# Nanobody substitutions against a Thermofilum DUF2250 protein

The target was a DUF2250 domain-containing protein from Thermofilum.

Target sequence: MEELEKILKRNDAESTLILDVLRALTVFGGSLWLSELGDAISRVRLGETGYVFDEKAVLKALKKLSSLGVVSLEEKVRASDKASGEKDFLIRLVSEEARRLLLGDPVINNYYSSIAKQGF

Starting nanobody, numbered sequentially rather than by an antibody scheme: QVQLQESGGGLVQPGGSLRLSCTASESLRGSIFRGWYRQISGKERELVARIFTFMPFTDYSDSVKGRFTITRDNTKNTVYLQMNSLKRGDTAVYYCNALLLESLRVTNIWGQGTQVTVSS

This is the structural model for those sequences.
């Protein structure tokens, strides 16, 4: 956990992406397919990311998070319009301590506030 | 369609207590959180309290911290707001709320509101 906290304090492109991955996982129930991740991040950030989604950078961030025991990555077949399905990676948030860090996150709270206003 | 029903509002003296209940018409196991907002006359609706489904985490507005407590009973599909040390400034219509998640779709459900009046 100290390693994750140090990374998140850096305020560089990699740390920003790592934080946005964790935000999306937190908001969307603790697991996401890699193919969903860009859309999920965009939704949490209300379309205002400030960077282009780059699959290579994302895979590097996910491997780092996996090595820290924060997420798990598993190649699986998901349902699709193909009869045999499609190969994808299932990303799961597995660290309870990381979950706790994100529950007070300002970006997540702003997302929830935005959605709450739409209901009036 | 899921419906939320509030109960427990009413007239109370300053310093008194009330307990609000919000019962859902069916199980909301897919909710992100359930909570309470209020609308003080002449003001915008504001968050009072919310309780998250997948973590023991509650969030309170600063104006009610230490006085209000949100709890839930999943067997009754019900969320409670215990309101202690009530002040005249707590007079408002209180709305219960649920934020539902289905895949990447997030939907608000709102109750009809219950009046709380703290009289002099």
């Amino acid at each position: 956990m100290e390693e994750l906290e140090k990374i998140l304090k850096r305020n560089d492109a990699e740390s920003t992406l790592i934080l946005d991955v964790l935000r999306a996982l937190t908001v969307f129930g603790g697991s996401l397919w890699l193919s969903e991740l860009g859309d999920a991040i965009s939704r949490v950030r209300l379309g205002e990311t400030g960077y282009v989604f780059d699959e290579k950078a994302v895979l590097k961030a996910l491997k780092k998070l996996s090595s820290l025991g924060v997420v798990s990555l598993e190649e699986k077949v998901r349902a699709s319009d193909k009869a045999s399905g499609e190969k994808d990676f299932l990303i799961r948030l597995v660290s309870e301590e990381a979950r706790r860090l994100l529950l007070g996150d300002p970006v997540i709270n702003n997302y929830y506030s935005s959605i709450a206003k739409q209901g009036f | 369609q899921v419906q939320l029903q509030e109960s427990g509002g009413g007239l109370v003296q300053p310093g008194g207590s009330l307990r609000l209940s919000c019962t859902a018409s069916e199980s909301l196991r897919g909710s992100i959180f359930r909570g309470w907002y209020r609308q003080i006359s002449g003001k915008e609706r504001e968050l009072v309290a919310r309780i998250f489904t997948f973590m023991p985490f509650t969030d309170y507005s600063d104006s009610v911290k230490g006085r209000f407590t949100i709890t839930r009973d999943n067997t009754k599909n019900t969320v409670y707001l215990q309101m202690n040390s009530l002040k005249r400034g707590d007079t408002a219509v209180y709305y219960c709320n649920a934020l539902l998640l289905e895949s990447l779709r997030v939907t608000n459900i709102w109750g009809q509101g219950t009046q709380v009046t703290v009289s002099s």

All structures and binding outcomes here were computed, and none was measured in the laboratory.

## Design 1: position 101

Substituting L to V at position 101, in the binder's CDR3, raised predicted affinity over the starting nanobody. Both side chains lay against target F28, so the smaller valine preserved the hydrophobic contact and may have fitted it more neatly. Elsewhere, binder L104 reached target E36, while binder W110 lost its contact and backbone hydrogen bond with target G119. This design became the template.

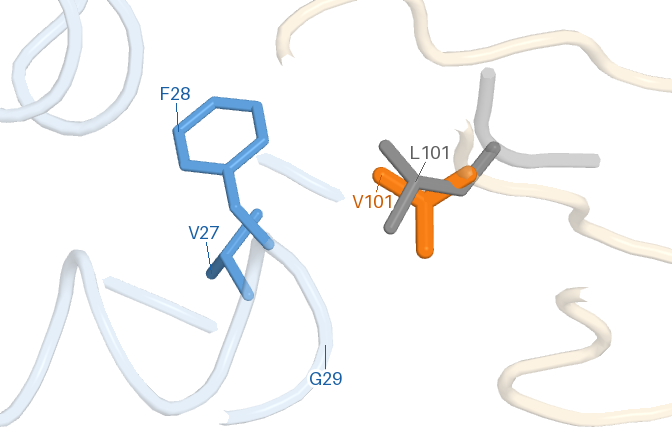
L to V at position 101 is shown near V27, F28 and G29, with the old side chain gray, the new one orange and target residues blue. Here and below, any dashes link polar atoms that lie close in one sampled model; the discussion ignores those that don't recur across predictions.

## Design 2: position 108

With N to D at position 108 in CDR3, the design underperformed the template by a wide margin in silico. The asparagine had formed a hydrogen bond to the backbone of target I115, whereas the variant had no reliably modelled binding position. Aspartate is similar in shape but charged and normally unable to donate a hydrogen bond, so the loss of a donor may have been responsible. The substitution was dropped.

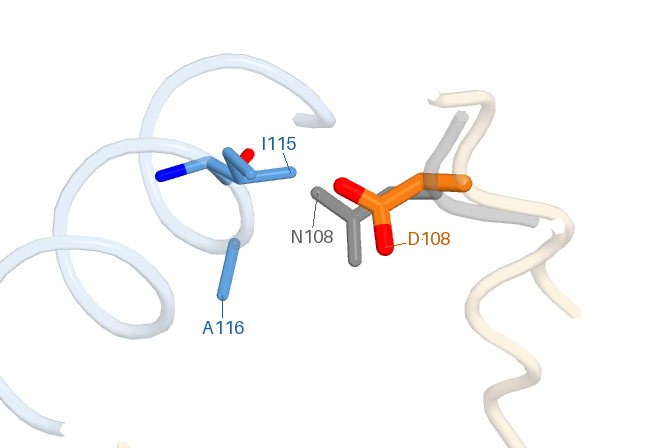
N to D at position 108 is shown with target I115 and A116.

## Design 3: position 54

The modelled interface improved with F to A at position 54, in CDR2. Neither residue touched the target consistently, so direct contacts did not explain the gain. The neighbouring binder M55 gained contact with target R99 and lost it with target L103, and binder V106 left target Y111. Removing the bulky ring may have let the loop settle differently. A54 joined V101 in the template.

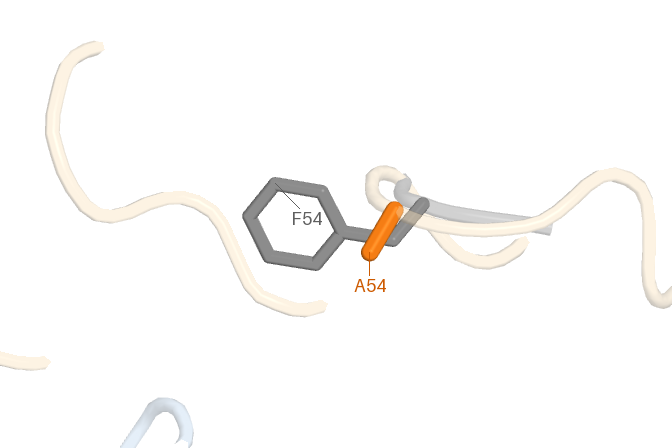
F to A at position 54 is shown, with no target residue close enough to be drawn.

## Design 4: positions 99 and 101

Two CDR3 substitutions, L to W at position 99 and V to W at position 101, together made predicted affinity fall steeply. In the template, binder L99 rested against target Y112 and I115, and binder V101 against target F28. The variant could not be placed on the target with confidence. Large indole rings may have crowded sites suited to smaller side chains, although the pair could not show which was at fault. Neither was kept.

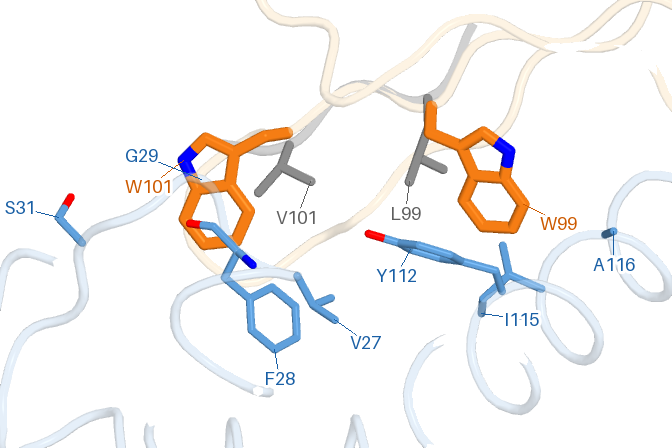
L to W at position 99 and V to W at position 101 are shown with target residues including F28, Y112 and I115.

## Design 5: positions 55 and 100

Combining M to L at position 55 in CDR2 with L to T at position 100 in CDR3 was expected to hurt binding. The flexible methionine had lain along target E96, R99 and R100, while the branched leucine met target L103 instead. Binder position 100 made no lasting contact in either form.

Binder V106 regained target Y111, but the salt bridge from binder E44 to target K117 disappeared, as did the contacts of binder L99 with target I115 and binder W110 with target F120. These scattered losses suggested a small shift of the whole nanobody, attributable to neither substitution alone. The template stayed as it was.

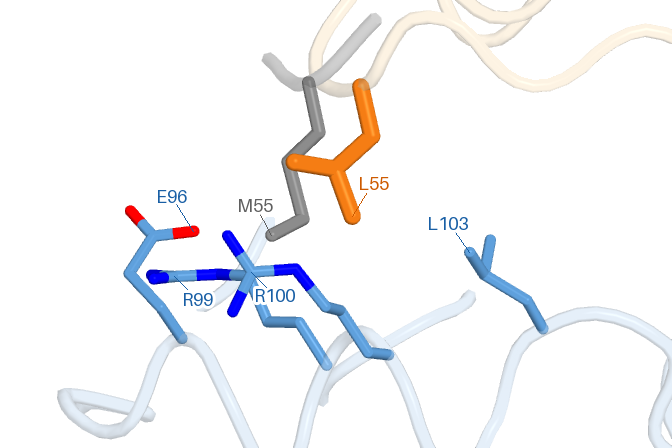
M to L at position 55 is shown with target E96, R99, R100 and L103.

## Design 6: position 99

On its own, L to W at position 99 caused the modelled interface to deteriorate sharply. Where leucine had nestled against target Y112 and I115, tryptophan left the binding arrangement uncertain. This substitution was therefore enough to produce a setback like that of design 4, perhaps because the rigid ring did not fit the space. L99 was retained.

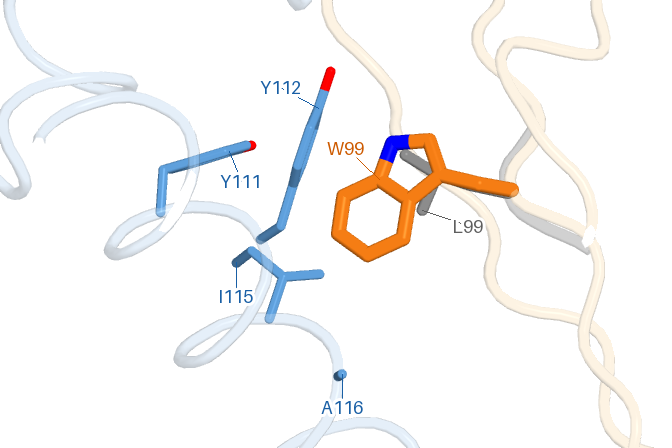
L to W at position 99 is shown with target Y111, Y112, I115 and A116.

## Design 7: position 99

The design carrying L to R at position 99 also fell far behind the template in silico. No dependable model of the complex emerged. Arginine is long and charged, and probably made a poor replacement for leucine against the largely nonpolar side chains of target Y112 and I115. It was not carried forward.

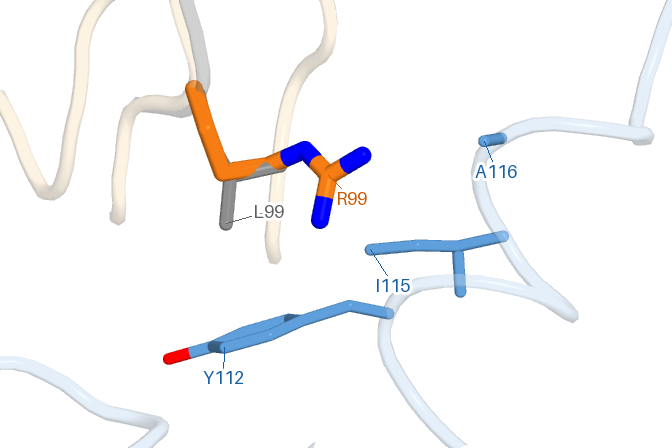
L to R at position 99 is shown with target Y112, I115 and A116, with the variant laid onto the earlier design's pose.

## Design 8: positions 52 and 108

Predicted affinity dropped heavily when F to V at position 52, in CDR2, accompanied N to L at position 108. The phenylalanine had spanned target L103 and Y112, but valine only grazed L103. Leucine at 108 lay against target I115 and A116 without the hydrogen bond that asparagine had supplied.

Binder V106 picked up target Y111, while binder L99 lost target I115 and binder S103 lost a hydrogen bond to target E36. Either the missing ring or the missing amide could have mattered, and both substitutions were discarded.

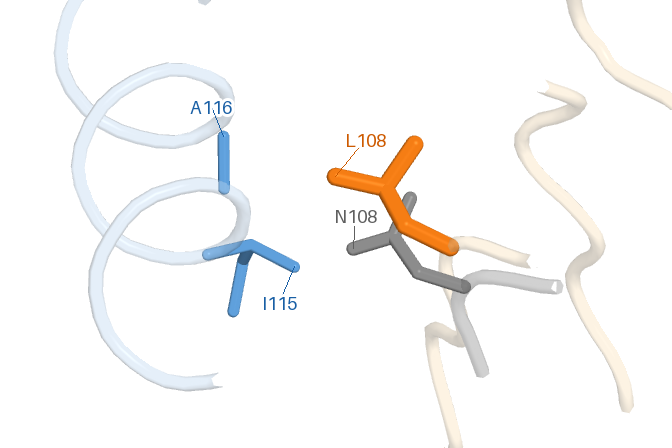
N to L at position 108 is shown with target I115 and A116.

## Design 9: positions 105 and 106

With R to N at position 105 and V to A at position 106, both in CDR3, the design outperformed the template in silico. Binder R105 had made no stable contact, and its replacement just brushed target R43. Binder V106 had touched target F28, whereas alanine made only faint contact with target Y111 and I115.

In CDR2, binder R50 gained contact with target Y112 and binder F57 with target R99, while binder M55 lost target R100. Removing a positive charge near target R43 may have eased repulsion, or the smaller residues may have let the loop sit better. Their contributions could not be separated, and both entered the template alongside A54 and V101.

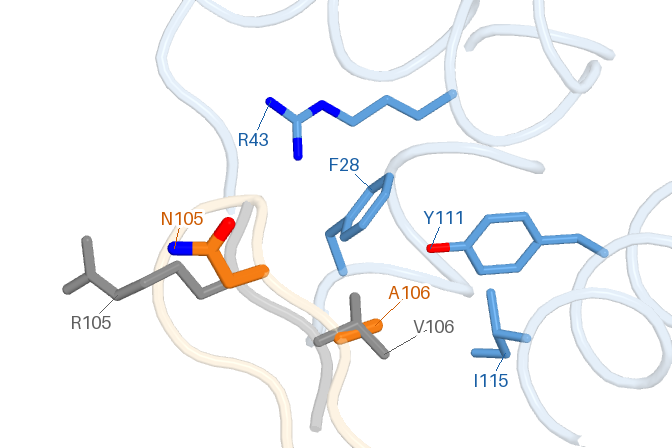
R to N at position 105 and V to A at position 106 are shown with target F28, R43, Y111 and I115.

## Design 10: positions 52 and 101

Pairing F to L at position 52 with V to A at position 101 was expected to hurt binding badly. The template used binder F52 to cover target L103 and Y112, and binder V101 to meet target F28. With both side chains reduced, the nanobody's placement became unreliable. Too little hydrophobic surface may have remained at one site or both, and the template was unchanged.

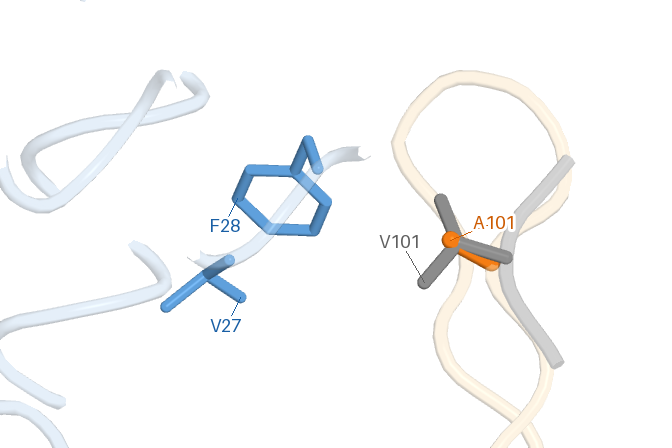
V to A at position 101 is shown with target V27 and F28.

## Design 11: positions 55 and 108

The modelled interface deteriorated with M to L at position 55 and N to A at position 108. Methionine had only skimmed target R99 in this template, and leucine made fuller contact with target E96 and R99. Alanine at 108 touched target I115 but could not replace the side-chain hydrogen bond.

Binder A106 settled against target I115 and binder W110 against target G119, while binder Y37 lost target A116. The added contacts apparently did not make up for what was lost. Neither substitution was adopted.

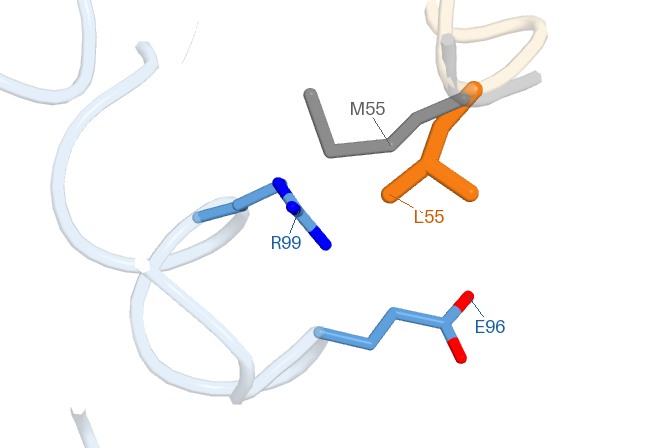
M to L at position 55 is shown with target E96 and R99.

## Design 12: positions 52 and 108

Substituting F to I at position 52 together with N to A at position 108 brought a large fall in predicted affinity. Isoleucine kept no regular contact with the target, leaving the phenylalanine's role at target L103 and Y112 unfilled. Alanine touched target A116, and the hydrogen bond to target I115 was gone.

Binder I32 reached target Y112, binder A106 met target I115, and binder W110 formed a hydrogen bond to the backbone of target A116. Meanwhile, binder F57 lost target R99 and binder L104 lost target E36. The rearranged contacts seemed a poor exchange, and the pair was set aside.

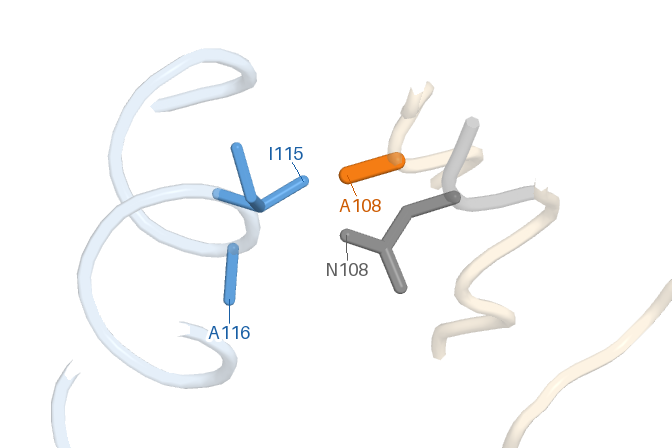
N to A at position 108 is shown with target I115 and A116.

## Design 13: position 99

With L to I at position 99, the design strongly underperformed in silico. Leucine's contacts with target Y112 and I115 gave way to a complex that could not be modelled confidently. Isoleucine has the same size and similar hydrophobicity but branches closer to the backbone. Taken with tryptophan and arginine, this suggested that the site depended on leucine's particular shape. L99 stayed.

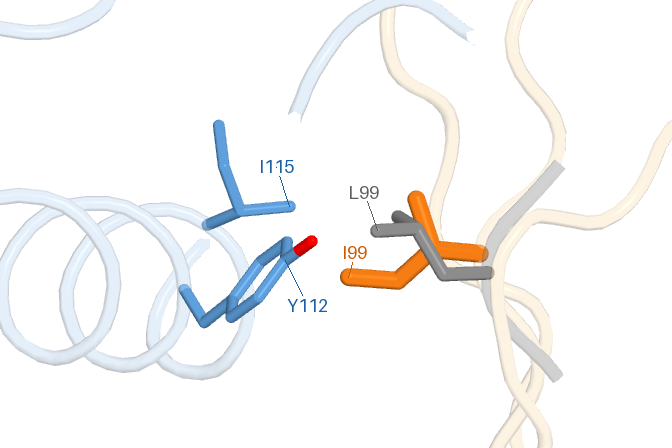
L to I at position 99 is shown with target Y112 and I115.

## Design 14: position 101

Predicted affinity fell sharply with V to I at position 101. Isoleucine kept valine's contact with target F28 and added target V27, while binder F57 lost target R99. The contacts alone did not explain so large a drop. Both leucine and isoleucine are a carbon larger than valine and both fared worse, so space here may have been tight. The template kept V101.

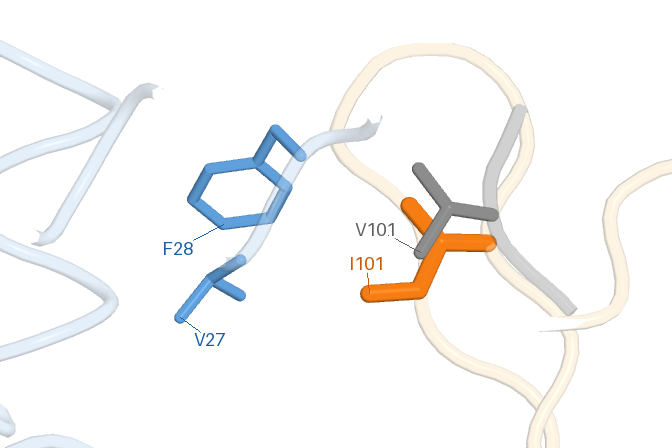
V to I at position 101 is shown with target V27 and F28.

## Design 15: position 108

Alone, N to A at position 108 made the modelled interface deteriorate greatly. Alanine touched target I115 in place of hydrogen bonding to its backbone. Binder A106 also met target I115, and binder Y37 lost target A116. As with aspartate and leucine, the side chain lacked asparagine's donor, supporting the inference that this bond mattered. The setback was milder in design 11, where L55 may have partly compensated. N108 was retained.

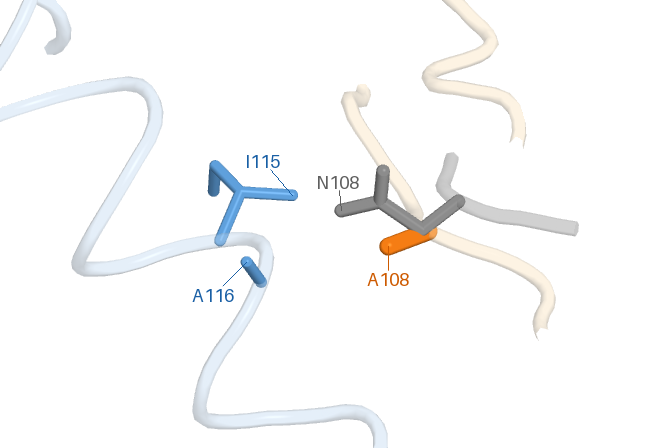
N to A at position 108 is shown with target I115 and A116.

## Design 16: positions 52 and 99

Together, F to V at position 52 and L to V at position 99 were expected to hurt binding severely. Both original residues had touched target Y112, with binder F52 also reaching target L103 and binder L99 reaching target I115. The double variant had no trustworthy placement. Shortening both probably removed support around that tyrosine, though the blame could not be divided. Neither was kept.

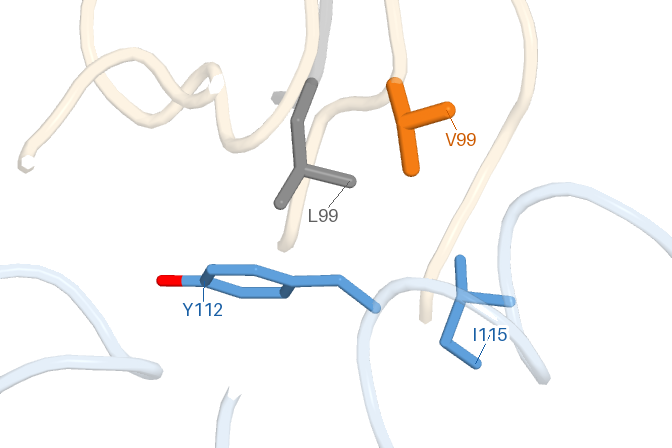
L to V at position 99 is shown with target Y112 and I115.

## The final design and what the predictions favored

Design 9 was the best overall, far outperforming the starting nanobody in silico, with an interface predicted at moderate confidence. It carried F to A at position 54, L to V at position 101, R to N at position 105 and V to A at position 106.

Final sequence: QVQLQESGGGLVQPGGSLRLSCTASESLRGSIFRGWYRQISGKERELVARIFTAMPFTDYSDSVKGRFTITRDNTKNTVYLQMNSLKRGDTAVYYCNALLVESLNATNIWGQGTQVTVSS

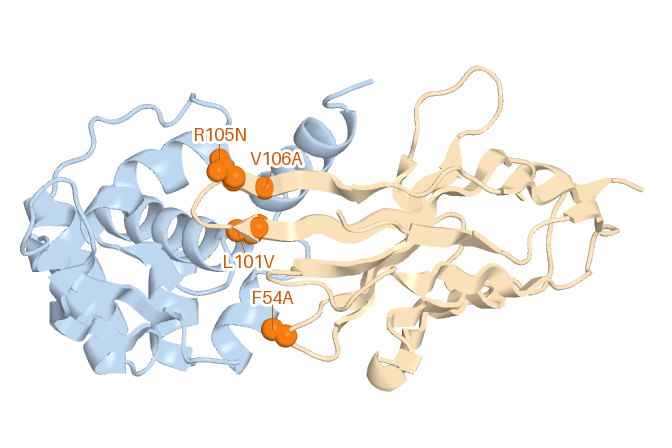
The whole final complex is shown with the target pale blue, the binder pale orange and the side chains that differ from the start as orange spheres.

The predictions favored hydrophobic cover for target Y112, supplied by binder F33, F52 and L99, with binder R50 alongside hydrogen bonding to target N109. Leucine was preferred at 99 over every replacement tried. An aromatic ring at 52 also appeared valuable, although that position was never changed alone. Target F28 was best met by a compact valine at binder position 101, and the backbone of target I115 by asparagine at binder position 108.

Other contacts were never tested by substitution. Binder L104 lay against target F28, E36, D39, A40 and R43, and binder F57 against target R99, R100 and L103. In the framework, Y37, R45 and W110 covered the region of target A116 and F120, and E44 formed a salt bridge with target K117.

The computed gains came from smaller side chains at binder positions 54 and 101 and at the 105 and 106 pair. The predictions argued against added bulk at 101, altered shape or charge at 99, a smaller residue at 52, and trading the hydrogen bond donor at 108 for an acidic or nonpolar side chain.